# A helical minibinder on ribulose-phosphate 3-epimerase

The target is ribulose-phosphate 3-epimerase from Candidatus Vogelbacteria, and the sequence shown may be one domain of it.

Target sequence: MELVPAIIAHTGSEAMDKIGLIEGQAEWAHLDIMDGQFAPTVSWQTPDDLELVEGRIKLEAHLMINEPERVLPEWLPVVDRVIVHFEAVTDLEEVIETFKLHRNELGVALLLETPVEALKEYWSGISFVNLLSIKKIGYHGEPFDKRVLDKIKALRQLAPSVTISVDGGINLENARAVMAAGADRLVVGGALWNASDLQQAINSFRSLN

Starting binder, 70 residues: MSKELRKEFEKLYKKYFRLEQKNGDDFTEEEAEEIKKEMQDFLKEMGLEATSPVEAMKAFMEKYYKEKNQ

Folding the sequences together gives this model.
């Protein structure tokens, strides 16, 4: 299991501060990017700011953006992975073809209600799937929804070798159930950033097996 | 043919999904009704009905893969 700290930031300064706090503590930073249209919240979304990271940590941009193809040229040069939502892309097949021309890895996110079968024709072009485990995206503190456990199991059966990230409401109480269902990566936000000791919280997740 | 049908459904699903989200998107009443009608007409040809994007996705995928597995 891999812990992936999730970052929501409203300014470039906040984004850089949070990235700095997890450098050396996790291999990946998951950046939640929201346009106020696909998700109800607007976040920091100035990819050029990430040039300051200079490869000190691997970056994945979770684009909660309608028609994310419009912004791929800005994000691809500065992150290692891009996650687009199936529900937001114009044409997933064309996104897959675009990524064949770039060094970046492509992840595809599904909202809780979207069945994993929607991706059945696309497995060969996707590096991983990001399953949302909350009903309402774009907010901190949304509760974990146990319905994702059946989705994880269904996805593992449908595509046994796919890497599965689970994103939303994950804490120390539900993490083992998520891993036991077949998740490979835990994307964790509030349980890390709301802890009294960030380093201790990260270590608690990383010690799970 | 079934790849083309799936891609057409995906296009209609995404338009319908954005209509239901209403997060900053502006749709006129006419645009909203046209989007709903397009999905309703598409589903009706398959003997399906739905009142939300989520219901449409579940119904279409169940029928699509049931027929593909024959």
């Amino acid at each position: 299991m891999e812990l992936v700290p999730a970052i929501i930031a409203h300014t470039g300064s906040e984004a850089m501060d949070k990235i700095g706090l997890i450098e050396g503590q996790a291999e990946w930073a998951h950046l939640d990017i929201m346009d106020g249209q696909f998700a109800p919240t607007v976040s920091w979304q100035t990819p050029d700011d990430l040039e300051l990271v200079e490869g000190r940590i691997k970056l994945e941009a979770h684009l909660m953006i309608n028609e994310p193809e419009r912004v791929l040229p800005e994000w691809l040069p500065v992150v290692d992975r891009v996650i687009v939502h199936f529900e937001a892309v114009t044409d997933l097949e064309e996104v897959i073809e675009t990524f064949k021309l770039h060094r970046n890895e492509l992840g595809v996110a599904l909202l809780l209600e979207t069945p994993v079968e929607a991706l059945k024709e696309y497995w060969s072009g996707i590096s991983f799937v990001n399953l949302l485990s909350i009903k309402k995206i774009g907010y901190h503190g949304e509760p974990f929804d146990k319905r994702v456990l059946d989705k994880i199991k269904a996805l593992r059966q449908l595509a046994p070798s796919v890497t599965i990230s689970v994103d939303g409401g994950i804490n120390l109480e539900n993490a083992r159930a998520v891993m036991a269902a077949g998740a490979d990566r835990l994307v964790v936000g509030g349980a890390l950033w709301n802890a009294s000791d960030l380093q201790q919280a990260i270590n608690s997740f990383r010690s799970l097996n | 043919m079934s790849k083309e049908l799936r891609k057409e459904f995906e296009k209609l699903y995404k338009k319908y999904f954005r209509l239901e989200q209403k997060n900053g998107d502006d749709f006129t009443e006419e645009e909203a009704e046209e989007i709903k009608k397009e999905m309703q007409d598409f589903l009706k040809e398959m003997g399906l009905e739905a009142t939300s994007p989520v219901e449409a996705m579940k119904a279409f995928m169940e029928k699509y893969y049931k027929e593909k597995n024959q």

Every structure and every binding verdict below is computed, and none has been tested at the bench.

## Helix 1 along the target's F86–E93 stretch

Step 1 makes two swaps in the binder's first helix, E10->K + K14->R. In the starting design, E10 packs on the target's F86 and Y122 and hydrogen-bonds to Y122, while K14 packs on V89 and hydrogen-bonds to its backbone. When the pair is introduced into the template, predicted binding declines, so the start remains the template. The binder shifts in its pose. K10 now reaches the backbone of F86 and V89 but leaves Y122. R14 gains a good deal, including a salt bridge with E67 and a hydrogen bond to N66, while K7 loses its salt bridge with E93. The contacts alone don't explain the loss.

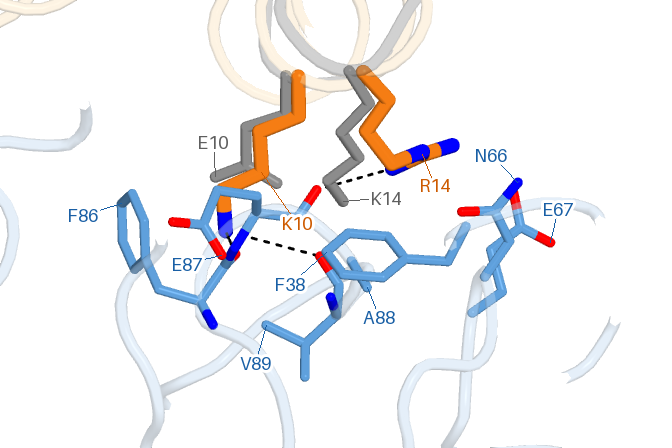
Close-up of K14->R and E10->K near the target's F86, E87, V89 and E67, with the old side chains in gray, the new ones in orange, the target's residues in blue, and the old binder laid onto the new pose. The close-ups each come from a single predicted structure, whose polar contacts are dashed; the text follows the consensus of the predictions, so the two can differ.

Step 2 tries K14->I + M57->F. K14 is as before, and M57, on helix 3, packs on the target's F86, P115 and A118. Given this pair, the model expects diminished binding, and the template stays put. I14 rests against E87 and no longer bonds to the backbone of V89. F57 keeps P115 and A118 but trades F86 for E117. A likely reason is that isoleucine, being greasy and uncharged, can neither make lysine's hydrogen bond nor answer the charge of E87.

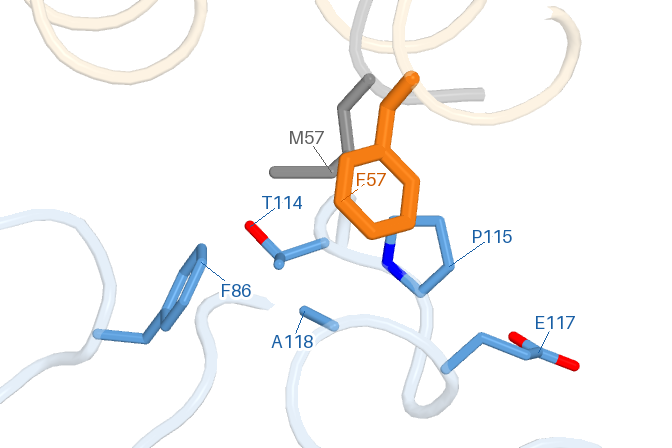
Close-up of M57->F beside the target's F86, P115, E117 and A118.

## The end of helix 1 and the target's K135–I137 loop

Step 3 pairs R18->K + Q21->Y, near the end of helix 1. R18 packs on the target's N66 and E67 and forms a salt bridge with E67, while Q21 only grazes Q37 and F38. With both swaps, the complex is predicted to be far more tightly bound, and they become part of the template. K18 keeps just a hydrogen bond to N66. Y21 packs on L111 and K136, and its side chain hydrogen-bonds to the backbone of K135 and I137. The contacts point to the tyrosine, whose ring and hydroxyl suit a site that is part greasy and part polar, but the two swaps are not separated.

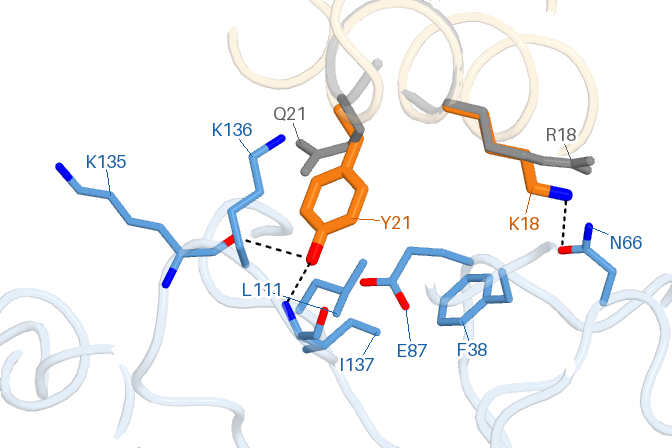
Close-up of Q21->Y and R18->K near the target's N66, L111, K136 and I137, with the old binder laid onto the new pose.

Step 4 swaps the new tyrosine, Y21->W, together with Y64->N on helix 3, where Y64 lies just within reach of the target's E121. Next to the template, this variant is predicted to bind far worse, so neither swap is kept. W21 still packs on L111 and K136 and adds I137, but the hydrogen bonds to the loop are gone. N64 gains one to E121. Tryptophan lacks tyrosine's hydroxyl, which may be what the loop misses.

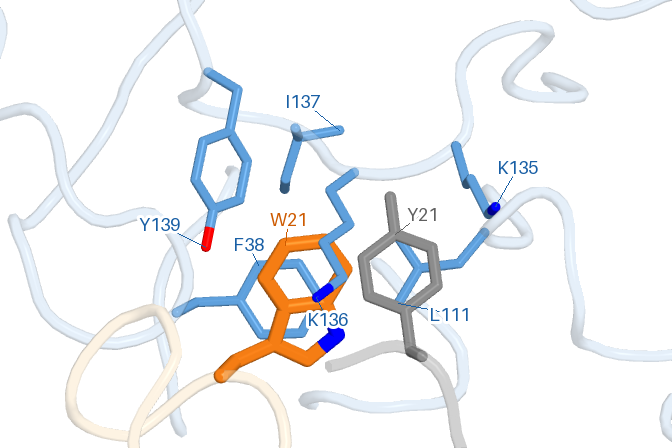
Close-up of Y21->W near the target's L111, K136 and I137, with the old binder laid onto the new pose.

Step 5 combines Y21->W with E10->D, one carbon shorter than the glutamate that touches F86 and Y122. When the two are introduced into the template, predicted binding declines sharply, and the template is unchanged. D10 keeps F86 and the hydrogen bond to Y122. W21 is left with L111 alone, again without the loop's hydrogen bonds. That fits the hydroxyl explanation, though tryptophan has had a partner both times.

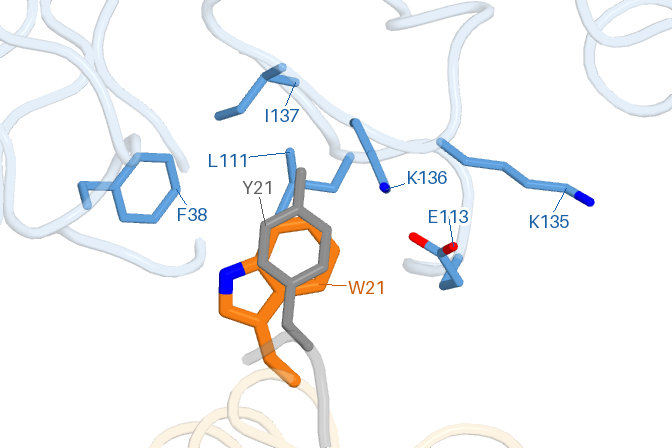
Close-up of Y21->W near the target's L111, K135, K136 and I137.

## Basic side chains on helices 1 and 3

Step 6 makes R6->N + K68->R. Both old residues meet the target's E121: R6 packs on it from helix 1, and K68 forms a salt bridge with it from helix 3. Given these swaps, the model expects much weaker binding, and both are dropped. R68 keeps the salt bridge, but N6 hardly makes contact. K7 also loses its packing on E93, and M57 its packing on F86. Asparagine is probably too short and too neutral to do arginine's work beside an acid.

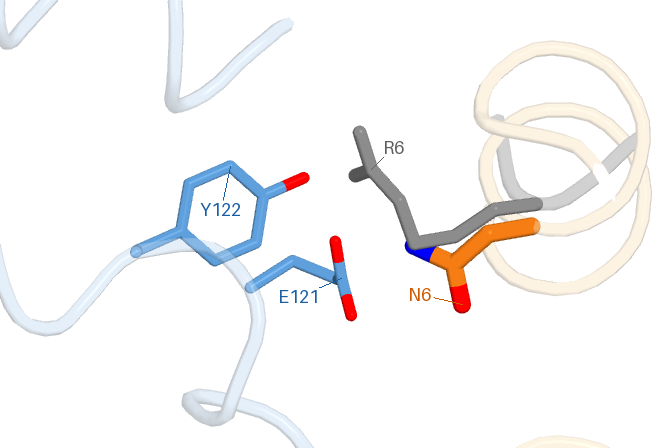
Close-up of R6->N near the target's E121 and Y122.

Step 7 brings K14->L + K22->R. In the template, K14 packs on the target's F86 and E87 and hydrogen-bonds to the backbone of V89, while K22 hydrogen-bonds to the backbone of Q37. With this pair, the complex is predicted to be far more loosely bound, and the template stands. L14 keeps only E87. R22 moves its hydrogen bond to the backbone of F38 and packs on L111, which Y21 gives up. As with isoleucine, leucine offers E87 no charge and V89 no hydrogen bond.

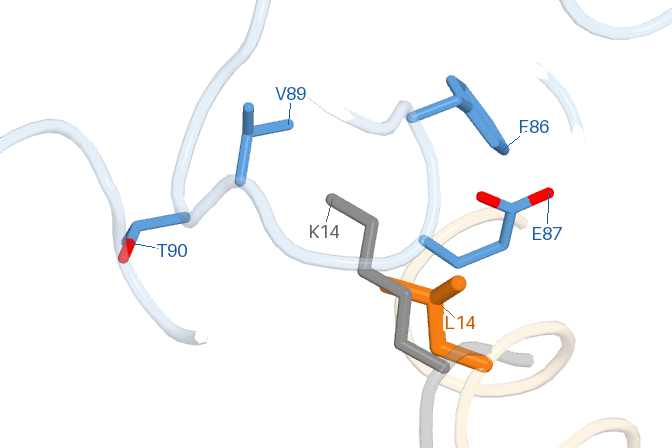
Close-up of K14->L near the target's F86, E87 and V89.

## Both helices around the target's E113 and P115

Step 8 is a single swap on helix 3, V54->Q. V54 packs on the target's E113. Next to the template, the V54->Q variant is predicted to bind better, and Q54 is carried forward. Its side chain hydrogen-bonds to the backbone of E113 while packing on both E113 and P115. K18 loses its hydrogen bond to N66, evidently at no great cost. The gain probably comes from an amide that can hydrogen-bond where valine could only pack.

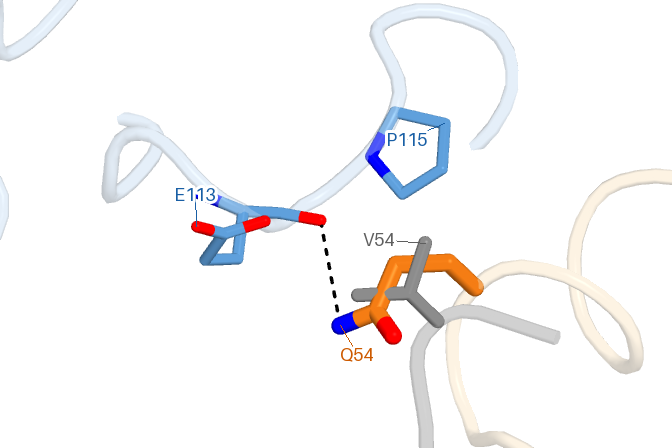
Close-up of V54->Q beside the target's E113 and P115.

Step 9 pairs E10->V + Y65->R. E10 still holds the target's F86 and Y122, and Y65, on helix 3, packs on K120 and E121 and hydrogen-bonds to E121. When both are introduced into the template, predicted binding drops steeply, and neither stays. The model can't place this variant with any confidence, so there are no new contacts to read. Valine cannot make glutamate's hydrogen bond to Y122, but how much that matters here is unclear.

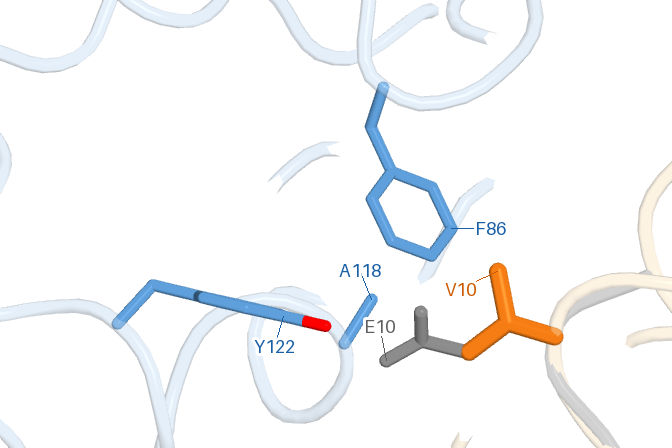
Close-up of E10->V near the target's F86 and Y122, with the variant laid onto the earlier design's pose.

Step 10 changes one residue, F17->N, in the middle of helix 1. F17 packs on the target's E87, L111 and E113. Given this swap, the model expects binding to be much diminished, and F17 stays. N17 sits near the same residues but scarcely meets them, and Y21 loses its hydrogen bond to the backbone of I137. A small polar side chain likely can't fill the space a phenyl ring occupied against L111.

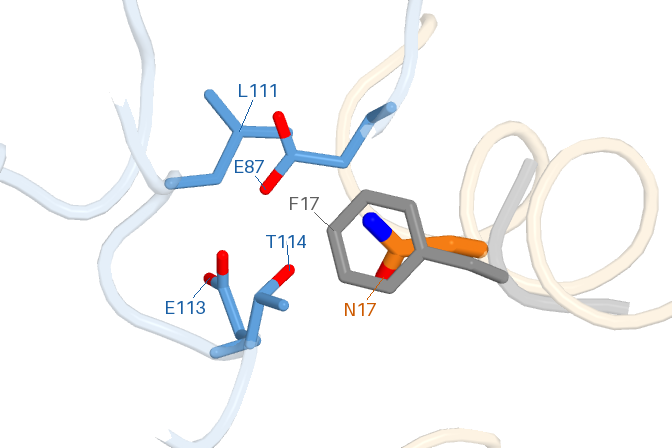
Close-up of F17->N near the target's E87, L111 and E113.

Step 11 returns to helix 3 with Q54->D. Q54 packs on the target's E113 and P115 and hydrogen-bonds to the backbone of E113. With Q54->D, the complex is predicted to be far more loosely bound, and the glutamine remains in the template. D54 touches only P115, and Y21 and K22 lose hydrogen bonds elsewhere. The likely trouble is a negative charge placed next to the acidic E113.

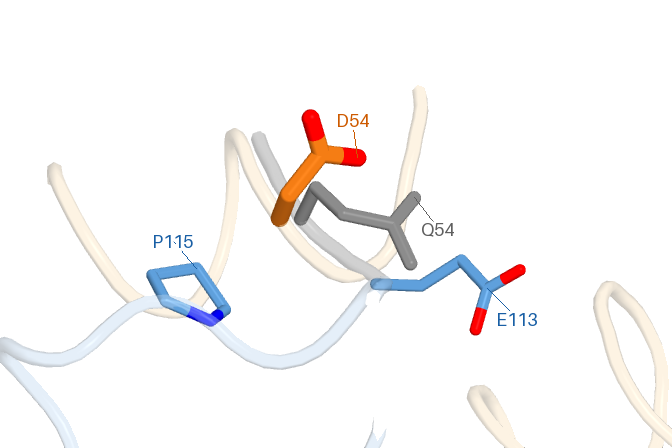
Close-up of Q54->D beside the target's E113 and P115.

## From the target's F86 across to E121

Step 12 makes Y13->W + Y65->V. Y13 packs on the target's F86 and T114 and hydrogen-bonds to T114, while Y65 packs on K120 and E121 and hydrogen-bonds to E121. Next to the template, this variant is predicted to bind better, and both swaps are carried forward. W13 keeps F86 and T114 without the hydrogen bond, and V65 is nearly out of contact. K7 now packs on D91 and K58 on E117. Tryptophan's larger aromatic face may suit F86, but the pair is not split.

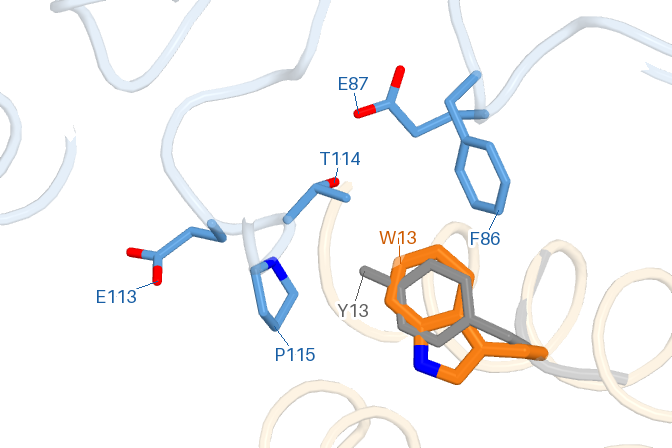
Close-up of Y13->W near the target's F86 and T114.

Step 13 tries E10->Q + K68->E. E10 packs on F86 and Y122 and hydrogen-bonds to Y122, and K68 both packs on E121 and forms a salt bridge with it. When the two are introduced into the template, predicted binding falls heavily, and they are set aside. The pose shifts. Q10 bonds to the backbone of E87 instead, E68 hardly meets E121, R6 leaves E121, and K7 no longer packs on D91 or E93. An acid at 68 probably repels E121.

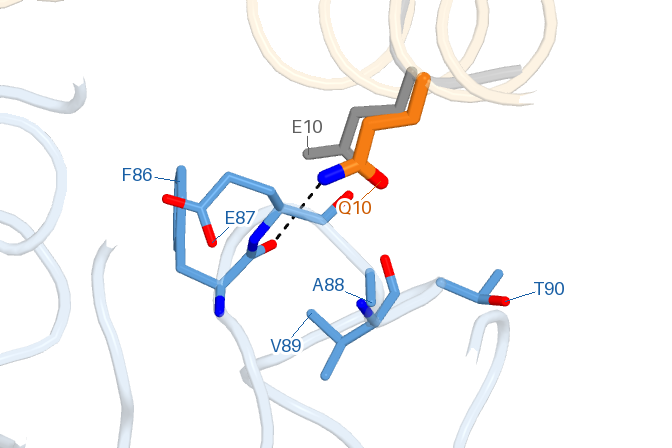
Close-up of E10->Q near the target's F86, E87 and V89, with the old binder laid onto the new pose.

Step 14 makes E10->A + K68->R at the same two positions, with the same contacts at stake. Given this pair, the model expects far weaker binding, and the template holds. No trustworthy placement emerges, so the contacts can't say why. Arginine keeps the positive charge at 68, whereas alanine has nothing to offer Y122, which makes position 10 the likelier problem without proving it.

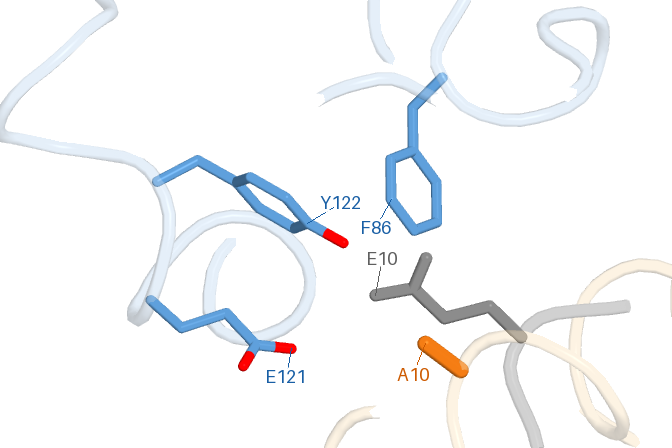
Close-up of E10->A near the target's F86 and Y122.

## The acidic residues E87, E93 and E117

Step 15 joins K14->A + F17->W. K14 packs on the target's F86 and E87 and hydrogen-bonds to the backbone of F86 and V89, and F17 packs on E87, L111 and E113. With both swaps, the complex is predicted to be far more loosely bound, and neither is kept. The model gives no dependable pose. Alanine gives up lysine's reach and charge, but the part played by the bulkier tryptophan can't be told apart.

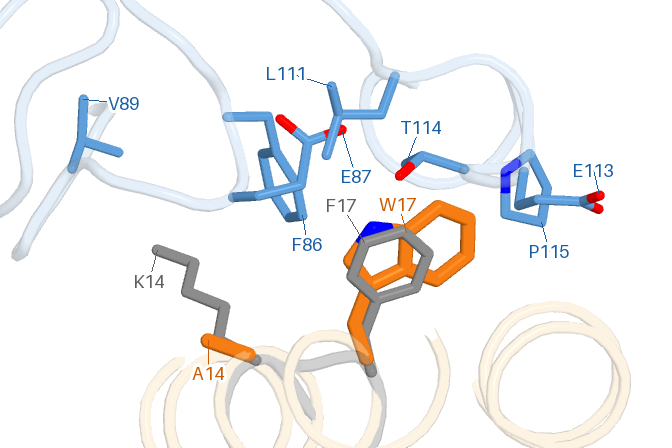
Close-up of F17->W and K14->A near the target's F86, E87, L111 and E113, with the variant laid onto the earlier design's pose.

Step 16 tests K14->E alone, against the same F86, E87 and V89 contacts. Next to the template, the K14->E variant is predicted to bind far worse, and lysine stays. Once more the binder's placement is too uncertain to interpret. The simplest inference is charge, since the swap sets an acid beside E87.

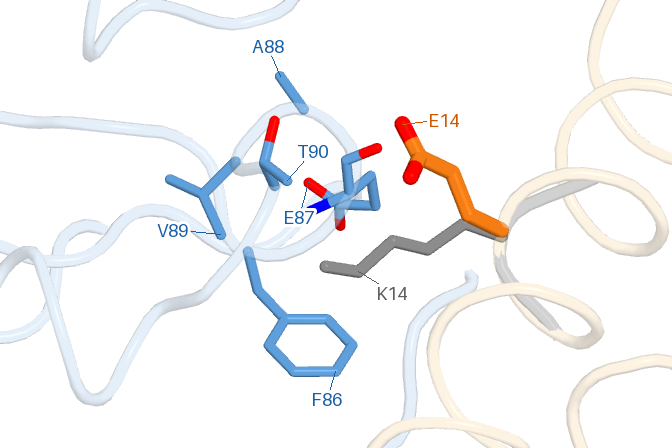
Close-up of K14->E near the target's F86, E87 and V89, with the variant laid onto the earlier design's pose.

Step 17 makes K3->Q + K58->E. K3 packs on the target's E93 and forms a salt bridge with it, and K58, on helix 3, packs on P115 and E117. When both are introduced into the template, predicted binding declines, and neither is adopted. Q3 keeps a hydrogen bond to E93 but not the salt bridge. E58 stays on P115 with its charge close to that of E117, and Q54 loses its bond to the backbone of E113. Both swaps remove a positive charge that faced an acid, which likely costs binding.

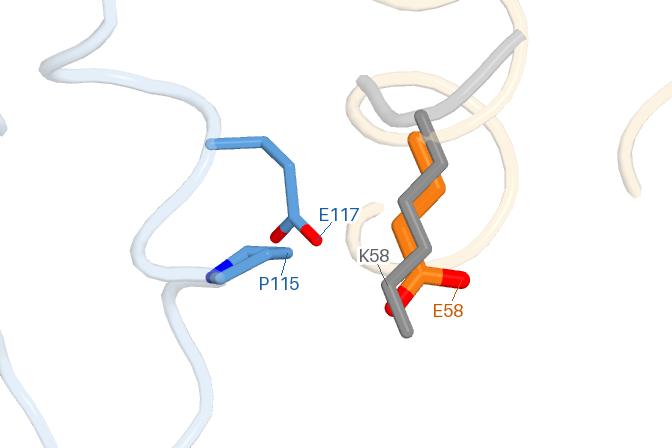
Close-up of K58->E near the target's P115 and E117.

## What this target wants from a binder

The overall best is the design from step 12, predicted to bind far better than the start. It carries Y13->W, R18->K, Q21->Y, V54->Q and Y65->V.

Final binder: MSKELRKEFEKLWKKYFKLEYKNGDDFTEEEAEEIKKEMQDFLKEMGLEATSPQEAMKAFMEKYVKEKNQ

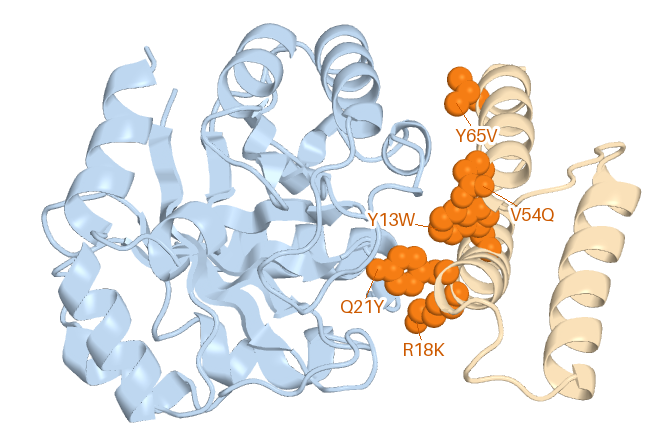
The whole final complex, with the target in pale blue, the binder in pale orange, and the side chains that differ from the start as orange spheres.

The predictions favor a binder that sets basic side chains against the target's acids. K3 and K7 face D91 and E93, K14 faces E87, K58 meets E117, and R6 and K68 meet E121. Acids in these places are best avoided: K14->E fails alone, while K58->E and K68->E fail in pairs. At 14, charge isn't the whole story, since arginine also loses, though alongside E10->K.

Between those charges, the interface wants aromatic and greasy side chains. F17 belongs against L111, and asparagine there fails alone. Tryptophan at 13 looks good on F86, but was tested only with Y65->V. M57 covers F86, P115 and A118, and phenylalanine, tried once in company, brings no gain.

Polar groups matter where the target's backbone is open to them. Glutamine at 54 is the clearest case, better than valine and far better than aspartate, each tested alone. Tyrosine at 21 suits the K135–I137 loop, and tryptophan loses there twice, both times with a partner. E10, which bonds to Y122, is the exception among the basic residues: all five replacements lose, though never alone.

Finally, more contacts do not guarantee a better prediction. R14 gains several in step 1, and that design still ranks lower.